Substitutions in a helical minibinder against a bacterial methyltransferase

A tryptophan, with its broad indole ring, lies in a loop of the target, amid a surface that also offers a proline, a histidine and several acidic side chains. The target is a demethylmenaquinone methyltransferase/2-methoxy-6-polyprenyl-1,4-benzoquinol methylase from Actinomycetota. Nothing here was measured, and all structures and binding effects were computational predictions.

Target sequence: MSEHDDGVPDLVAKAVDRARELEFGYSCEHPVGPLLATLAAAVPRRGRILELGTGAGVGVAWIVSGLSGRADVTVRTVELDAALAAEVAVDLPEWVEVITGDGEALLPGLGRFDLIFADAPAGKWSGLELTLDAVRPGGMLIVDDMDLDQYANPDHRASTAAVRTTLTTDPRLVTTELPVGSGIILATRRG

Starting binder, 64 residues: SREEKIRIMKAILDDAYGDYKKERNKFIKKIEESGEEGVEESKKRVARLEKRMKQAKAAYDALS

Modelled complex:
Amino acid sequence: MSEHDDGVPDLVAKAVDRARELEFGYSCEHPVGPLLATLAAAVPRRGRILELGTGAGVGVAWIVSGLSGRADVTVRTVELDAALAAEVAVDLPEWVEVITGDGEALLPGLGRFDLIFADAPAGKWSGLELTLDAVRPGGMLIVDDMDLDQYANPDHRASTAAVRTTLTTDPRLVTTELPVGSGIILATRRG
Amino acid sequence: SREEKIRIMKAILDDAYGDYKKERNKFIKKIEESGEEGVEESKKRVARLEKRMKQAKAAYDALS
Repeated sequence: MSEHDDGVPDLVAKAVDRARELEFGYSCEHPVGPLLATLAAAVPRRGRILELGTGAGVGVAWIVSGLSGRADVTVRTVELDAALAAEVAVDLPEWVEVITGDGEALLPGLGRFDLIFADAPAGKWSGLELTLDAVRPGGMLIVDDMDLDQYANPDHRASTAAVRTTLTTDPRLVTTELPVGSGIILATRRG
Repeated sequence: SREEKIRIMKAILDDAYGDYKKERNKFIKKIEESGEEGVEESKKRVARLEKRMKQAKAAYDALS
């Protein structure tokens, strides 16, 4: 029996309302939100999911929505802004762990995950190898903000290009780039 | 290196800040010219850019 079903559509709606109030906009704009929910549904029994960059909570709400009927999955979401983390935690199911801190500093101690959503600079432009180390064999990684056309600063463009090169050439990964939203890279770590 | 990490985070922040300001100025100009009708896409872009700017600022400040 799933204790997650009753609040899942409401959780996404609440997170979207919070994003509007905070002027964060819609994290996980179509189709990224449904993609997260779809991938969350596919994690194995006793699977573990990590989000780096909670924001207003839209991403983790989509993840939880994909876990309808699952009481065996662990979800952790990391947010650097303590006040924002506390606000979001109030509206999430108690079993979702909202962690305040720097994702890059925390990653070595967080364990390994079947799904990681990298939605913050930490673990993406800084500390990418820590994120890759945290993906279990057979697990998946989703990285947003990878479209170079968004960036003018040469160092930012070079760093983003380096992230894309790492993710598309690492022999541990099977990778595709999706031209949706802010540029999504989806990768599976080979078993 | 730590110095390279700080440089990259500063670059991310610079882009986020500049992009937010440019798009916000465009949004304001559209409202002045056309009112609030037909600005939904611009509003979404402004909100997305503000999120990136706030995240980048927090990450950069944490390094200092």

The binder met the target with two helices. Helix 1 lay against target residues including Trp125 and Tyr151 to His156, while helix 2 ran past target Tyr26, Ser27, Asp119 and Pro121. Each candidate was made by substitution in the best design so far, initially this starting binder, and was compared with it.

Candidate 1. The substitutions were p.Ala11Gln and p.Lys51Asn. Binder Ala11 had rested against target Asn153, Asp155 and His156, while binder Lys51 had formed a hydrogen bond with target Ser27 and a salt bridge with Asp119. The variant was predicted to bind much less strongly and was discarded. It could not be placed reliably on the target, so its contacts were unknown. Glutamine may have crowded a space suited to a methyl group, and asparagine lacked the reach and charge of lysine, but the two effects could not be separated.

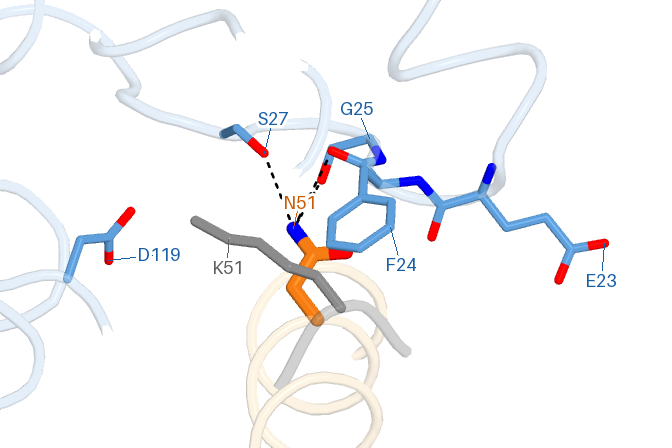
The site of p.Lys51Asn near target Ser27 and Asp119, with the old side chain in gray, the new one in orange and target residues in blue. These views use one predicted model apiece and draw its polar contacts as dashes; the text follows the consensus of the predictions, so the two can differ.

Candidate 2. In helix 2, p.Ala47Gln replaced an alanine that only grazed target Glu23 and Gly25. When introduced into this binder, it had little predicted effect on binding and was not kept. The glutamine likewise only brushed target Glu23. The binder shifted, gaining contacts with target Pro121, Asn153 and Phe24 but losing others, including salt bridges to Glu29 and Asp119. These changes may have roughly cancelled.

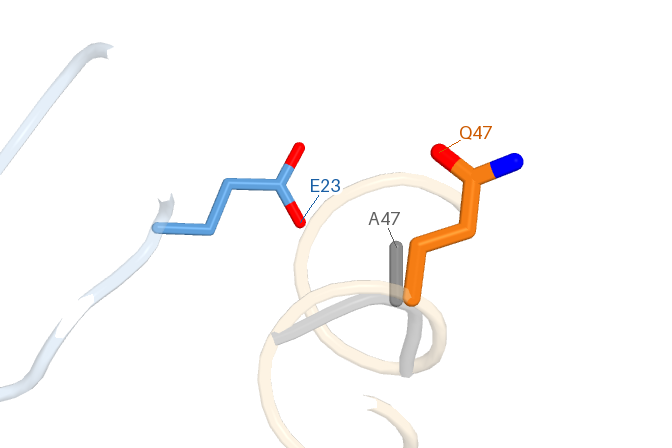
The p.Ala47Gln substitution beside target Glu23, with the old binder laid onto the new pose.

Candidate 3. Here p.Asp15Trp was combined with p.Ala59Met. Binder Asp15 had nestled against target Tyr151, Ala152, Asn153 and His156, forming hydrogen bonds with His156 and the backbone of Ala152 and Asn153. Binder Ala59 had touched target Pro121. The pair was evaluated for its effect on binding, and the computed call was unfavorable, so it was dropped. No dependable model of the complex emerged. A bulky indole could hardly have reproduced the hydrogen bonds of a carboxylate, although the methionine may also have contributed.

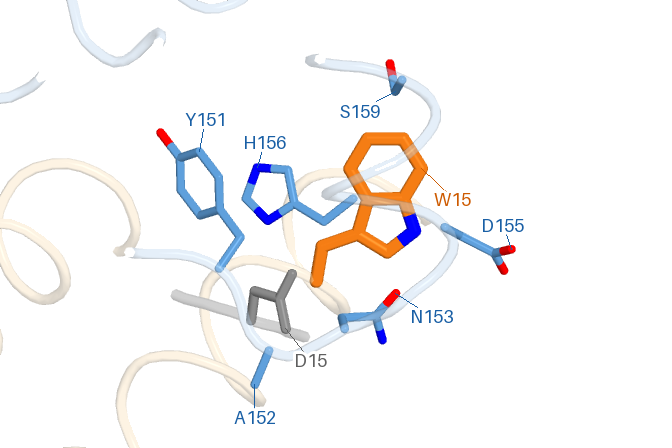
The site of p.Asp15Trp among target Tyr151, Ala152, Asn153 and His156.

Candidate 4. Both p.Lys54Phe and p.Ala56Arg lay in helix 2. Binder Lys54 had made only slight contact with target Leu22, and binder Ala56 had no persistent partner. Our model suggested that the pair greatly enhanced recognition of the target, and this became the best design so far. Binder Arg56 now lay against target Pro121, whereas Phe54 made no lasting target contact. The binder also moved: its Lys5 gained a salt bridge to target Asp102, its Asp14 a hydrogen bond to Asn153, and its Arg48 a contact with Phe24. Salt bridges to target Glu29 and Asp119 and a hydrogen bond to Gln150 were lost. The new seating may have mattered as much as any one contact, and neither substitution could be credited alone.

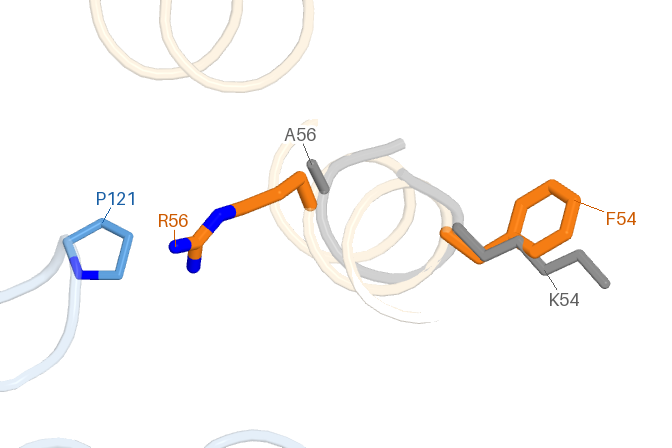
The p.Lys54Phe and p.Ala56Arg substitutions with target Pro121, the old binder laid onto the new pose.

Candidate 5. In helix 1, p.Arg7Glu accompanied p.Ala11Ser. Binder Arg7 had formed a salt bridge with target Asp155, and binder Ala11 had sat against target Asn153, Asp155 and His156. This variant was expected to bind less strongly and was set aside. Binder Glu7 had no stable partner, while Ser11 touched target Asp155 and His156 and formed a hydrogen bond with the latter's backbone. Binder Ile8 traded target Ser159 for Trp125. Placing a negative charge near an aspartate was a plausible cause of the decline, though the serine was not cleared.

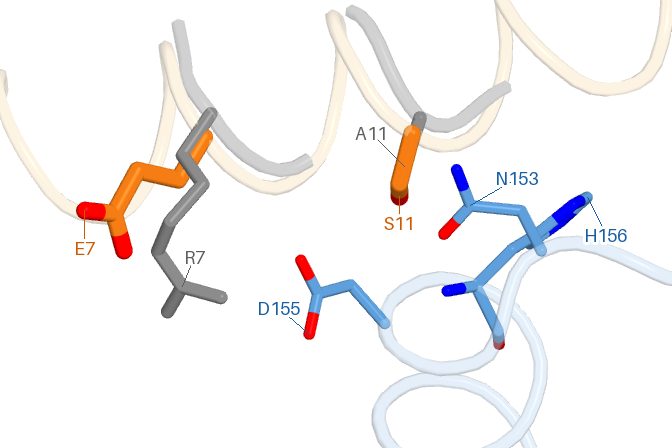
The p.Ala11Ser and p.Arg7Glu substitutions near target Asn153, Asp155 and His156.

Candidate 6. The single substitution p.Arg7His replaced the arginine that paired with target Asp155. In this binder, it was predicted to leave binding about the same, and the arginine was retained. The histidine lay against target Asp155 and formed a hydrogen bond with it. A salt bridge thus appeared dispensable here when another hydrogen bond donor took its place.

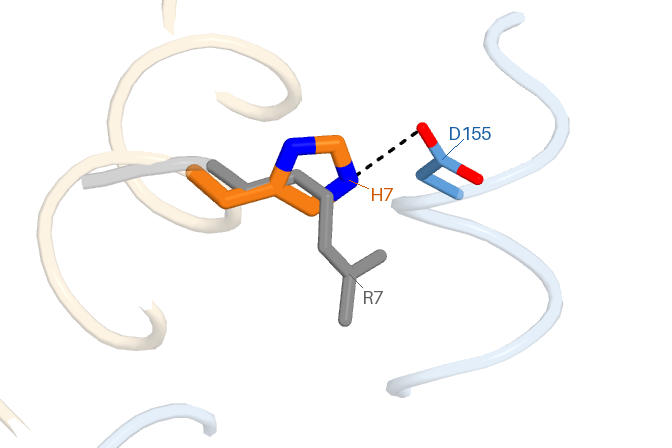
The p.Arg7His substitution beside target Asp155.

Candidate 7. With p.Arg56Met, methionine replaced the arginine that leaned on target Pro121. The computed effect on binding was unfavorable, and the substitution was rejected. Methionine still covered target Pro121, but binder Arg48 lost its contact with target Phe24. Touching the proline was apparently not enough. The length or charge of arginine may have helped to seat helix 2, although the contacts did not establish this.

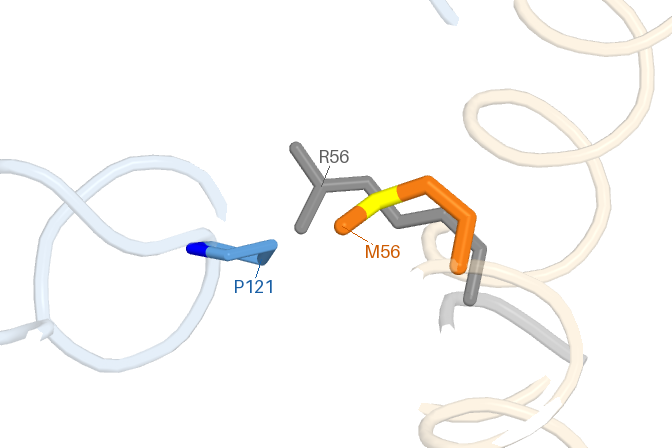
The p.Arg56Met substitution beside target Pro121.

Candidate 8. The substitutions p.Lys5Tyr and p.Ala11Ser were made together. Binder Lys5 had formed salt bridges with target Asp102 and Glu104, and binder Ala11 had adjoined target Asn153, Asp155 and His156. Modelling suggested that the pair severely hindered recognition, and it was not carried forward. The tyrosine touched target Ser126 in place of the two acids, while the serine kept the alanine's neighbors. Binder Ile8 gained contact with target Trp125, and binder Arg48 lost target Phe24. Removal of the positive charge was the likeliest explanation, but p.Ala11Ser was never examined alone.

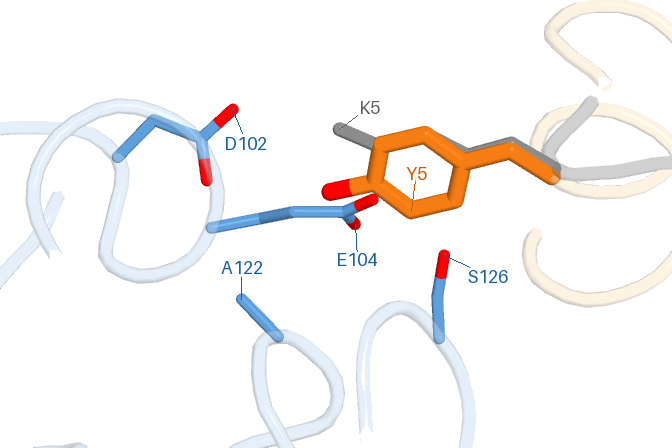
The p.Lys5Tyr substitution near target Asp102, Glu104 and Ser126.

Candidate 9. In helix 2, p.Ala47Asn was paired with p.Arg52Lys. Binder Ala47 by then rested on target Glu23, and binder Arg52 had no consistent target contact. The variant was predicted to bind more strongly, and it became the best design so far. Binder Asn47 kept the contact with target Glu23 and added a hydrogen bond to it. Binder Lys52 remained unengaged, and Lys51 lost a contact with target Phe24. The new hydrogen bond was a reasonable explanation, though its effect was not isolated. Glutamine at this position had made no such bond in candidate 2, but that was in an earlier design.

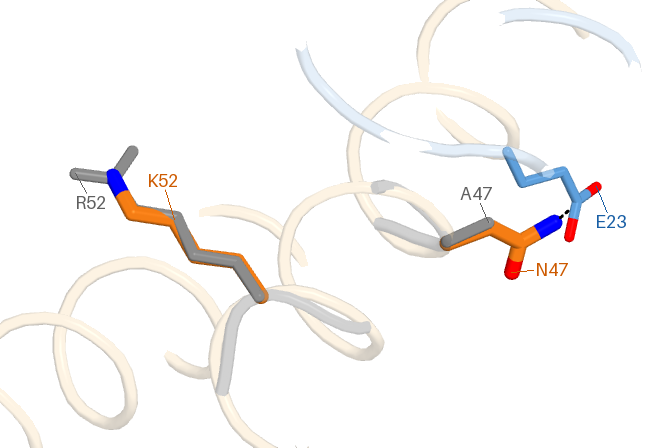
The p.Ala47Asn and p.Arg52Lys substitutions, shown with target Glu23.

Candidate 10. This candidate carried p.Ile8Leu and p.Glu50Lys. Binder Ile8 had lightly touched target Trp125 and Ser159, while binder Glu50 had no regular partner on the target. When introduced together, the substitutions were predicted to impair binding greatly, and both were dropped. The leucine pressed against target Trp125 and Ser126, and the lysine stayed unengaged. These contacts did not reveal which change was responsible.

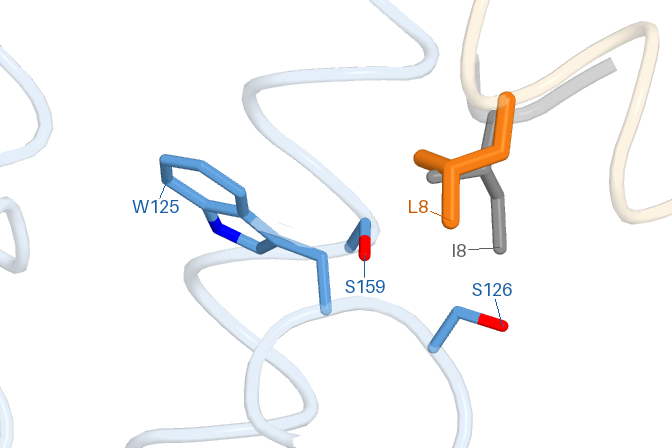
The p.Ile8Leu substitution among target Trp125, Ser126 and Ser159.

Candidate 11. Next, p.Ile8Leu was made alone, again replacing the isoleucine that skimmed target Trp125 and Ser159. Its effect on binding was evaluated, and the computed call was strongly unfavorable, so isoleucine stayed. Leucine again lay against target Trp125 and Ser126, and it was sufficient for a large decline without p.Glu50Lys. Leucine branches one carbon farther from the backbone than isoleucine and may have fitted awkwardly, but the contacts showed no clear cause. Closer contact did not guarantee a better design.

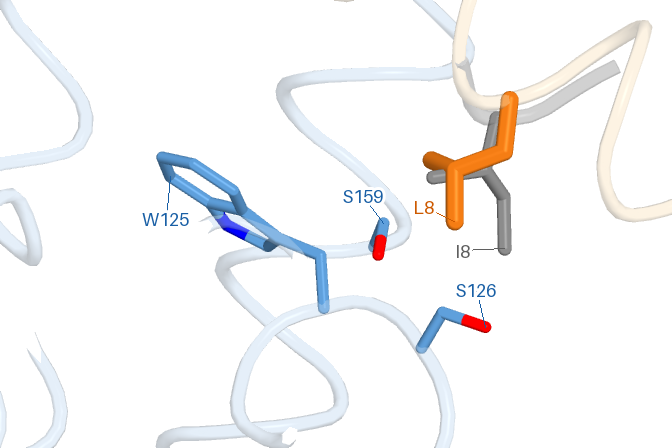
The lone p.Ile8Leu substitution with target Trp125, Ser126 and Ser159.

Candidate 12. Here p.Asp15Tyr was joined by p.Arg48Thr. Binder Asp15 had held its hydrogen bonds to target Ala152, Asn153 and His156, and binder Arg48 had lain against target Glu23. Our model suggested that the pair greatly hindered recognition, and it was discarded. As in candidate 3, an aromatic residue at binder position 15 came with no trustworthy placement on the target. This cast suspicion on the loss of aspartate, though each candidate carried a second change.

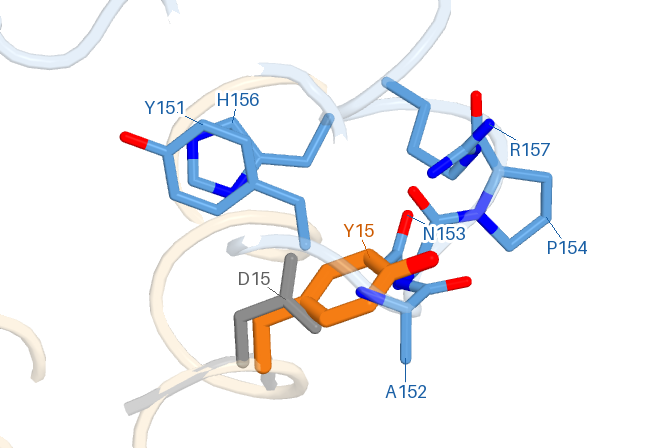
The p.Asp15Tyr substitution near target Tyr151, Ala152, Asn153 and His156, with the variant laid onto the earlier design's pose.

Candidate 13. With p.Asp15Ser, a small polar residue replaced the aspartate bonded to target His156 and the backbone of Ala152 and Asn153. The variant was expected to bind far less strongly and was not kept. Serine preserved a hydrogen bond to target His156 but lost both backbone bonds, and neighboring binder Asp14 lost its bond to target Asn153. Excess bulk could not explain this result. All three replacements were consistent with a need for the carboxylate, which can accept several hydrogen bonds at once.

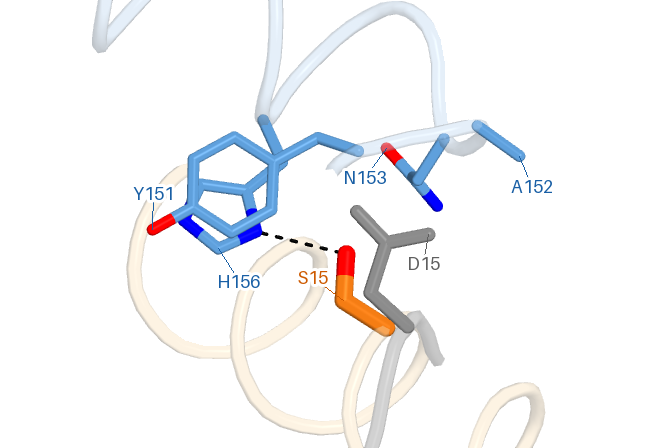
The p.Asp15Ser substitution among target Tyr151, Ala152, Asn153 and His156.

Candidate 14. The substitution p.Arg48Ala shortened a side chain that rested on target Glu23. In this binder, it had essentially no predicted effect on binding and was not adopted. The alanine made only glancing contact with target Glu23, Phe24 and Gly25. The arginine therefore seemed to contribute little, which pointed further toward p.Asp15Tyr in candidate 12, although threonine itself was not examined alone.

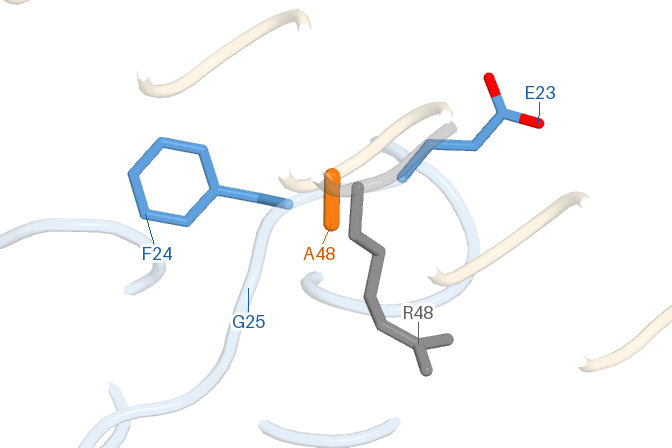
The p.Arg48Ala substitution beside target Glu23, Phe24 and Gly25.

Candidate 15. In helix 1, p.Met9Trp was combined with p.Asp14Gln. Binder Met9 had packed against target Pro121, and binder Asp14 had formed a hydrogen bond with target Asn153. The computed verdict on binding was strongly unfavorable, and the pair was rejected. Both new residues kept these contacts, but the binder shifted. The rigid indole may have displaced the helix, or the lost charge may have mattered; the contacts could not decide between them.

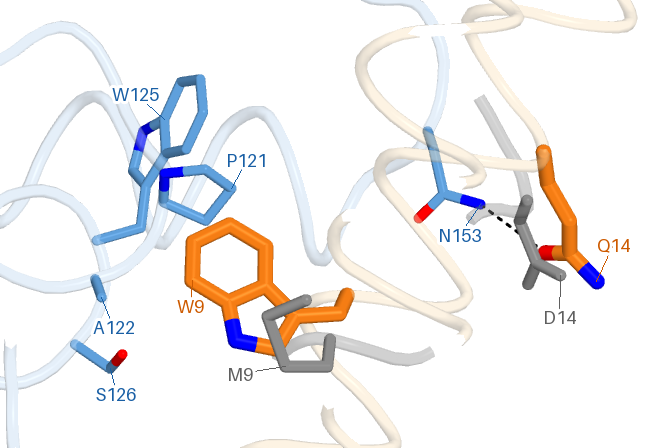
The p.Met9Trp and p.Asp14Gln substitutions near target Pro121, Trp125 and Asn153.

Candidate 16. The substitution p.Lys5Arg exchanged the lysine that bridged target Asp102 and Glu104 for another basic residue. Our model suggested that it enhanced recognition, and it became the best design so far. Arginine kept both salt bridges and the packing against target Glu104, and it also reached Ser126. Tyrosine had touched that serine in candidate 8 without pairing with the acids, so the gain probably came from a broader side chain that retained its positive charge.

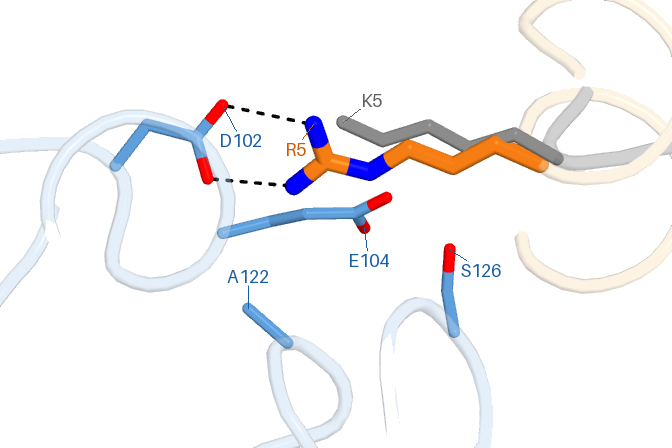
The p.Lys5Arg substitution among target Asp102, Glu104 and Ser126.

Candidate 16 was the best design overall, carrying p.Lys5Arg, p.Ala47Asn, p.Arg52Lys, p.Lys54Phe and p.Ala56Arg. It was predicted to bind far better than the starting binder, and its interface was modelled with confidence.

Final sequence: SREERIRIMKAILDDAYGDYKKERNKFIKKIEESGEEGVEESKKRVNRLEKKMFQRKAAYDALS

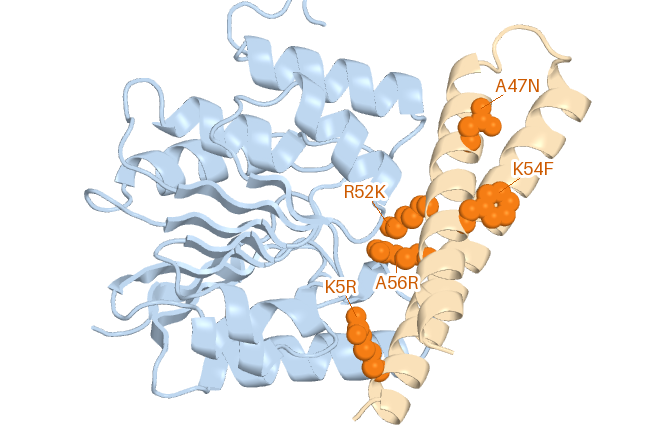
The whole final complex, with the target in pale blue, the binder in pale orange and the side chains that differ from the start as orange spheres.

The predictions favored a binder held at two polar sites on helix 1: aspartate at position 15, facing target His156 and the backbone of Ala152 and Asn153, and a positive residue, preferably arginine, at position 5, facing target Asp102 and Glu104. Between them, the favored design kept isoleucine at position 8, a small alanine at 11, and nonpolar Met9 and Ile12 against target Pro121, with Ile12 also touching Trp125. Binder Asp14 bonded to target Asn153, and either arginine or histidine served at position 7, near target Asp155.

On helix 2, the predictions favored arginine over methionine at position 56, against target Pro121, and asparagine at 47, bonded to target Glu23. Binder Phe54 and Lys52 arrived with these two, respectively, and their own value was unresolved, while position 48 tolerated alanine. The clearest changes to avoid were replacement of binder Asp15 and leucine at position 8. On the weaker evidence of paired substitutions, the predictions also disfavored losing the charge at 5, placing an acid at 7, and adding bulk at 9 or 11.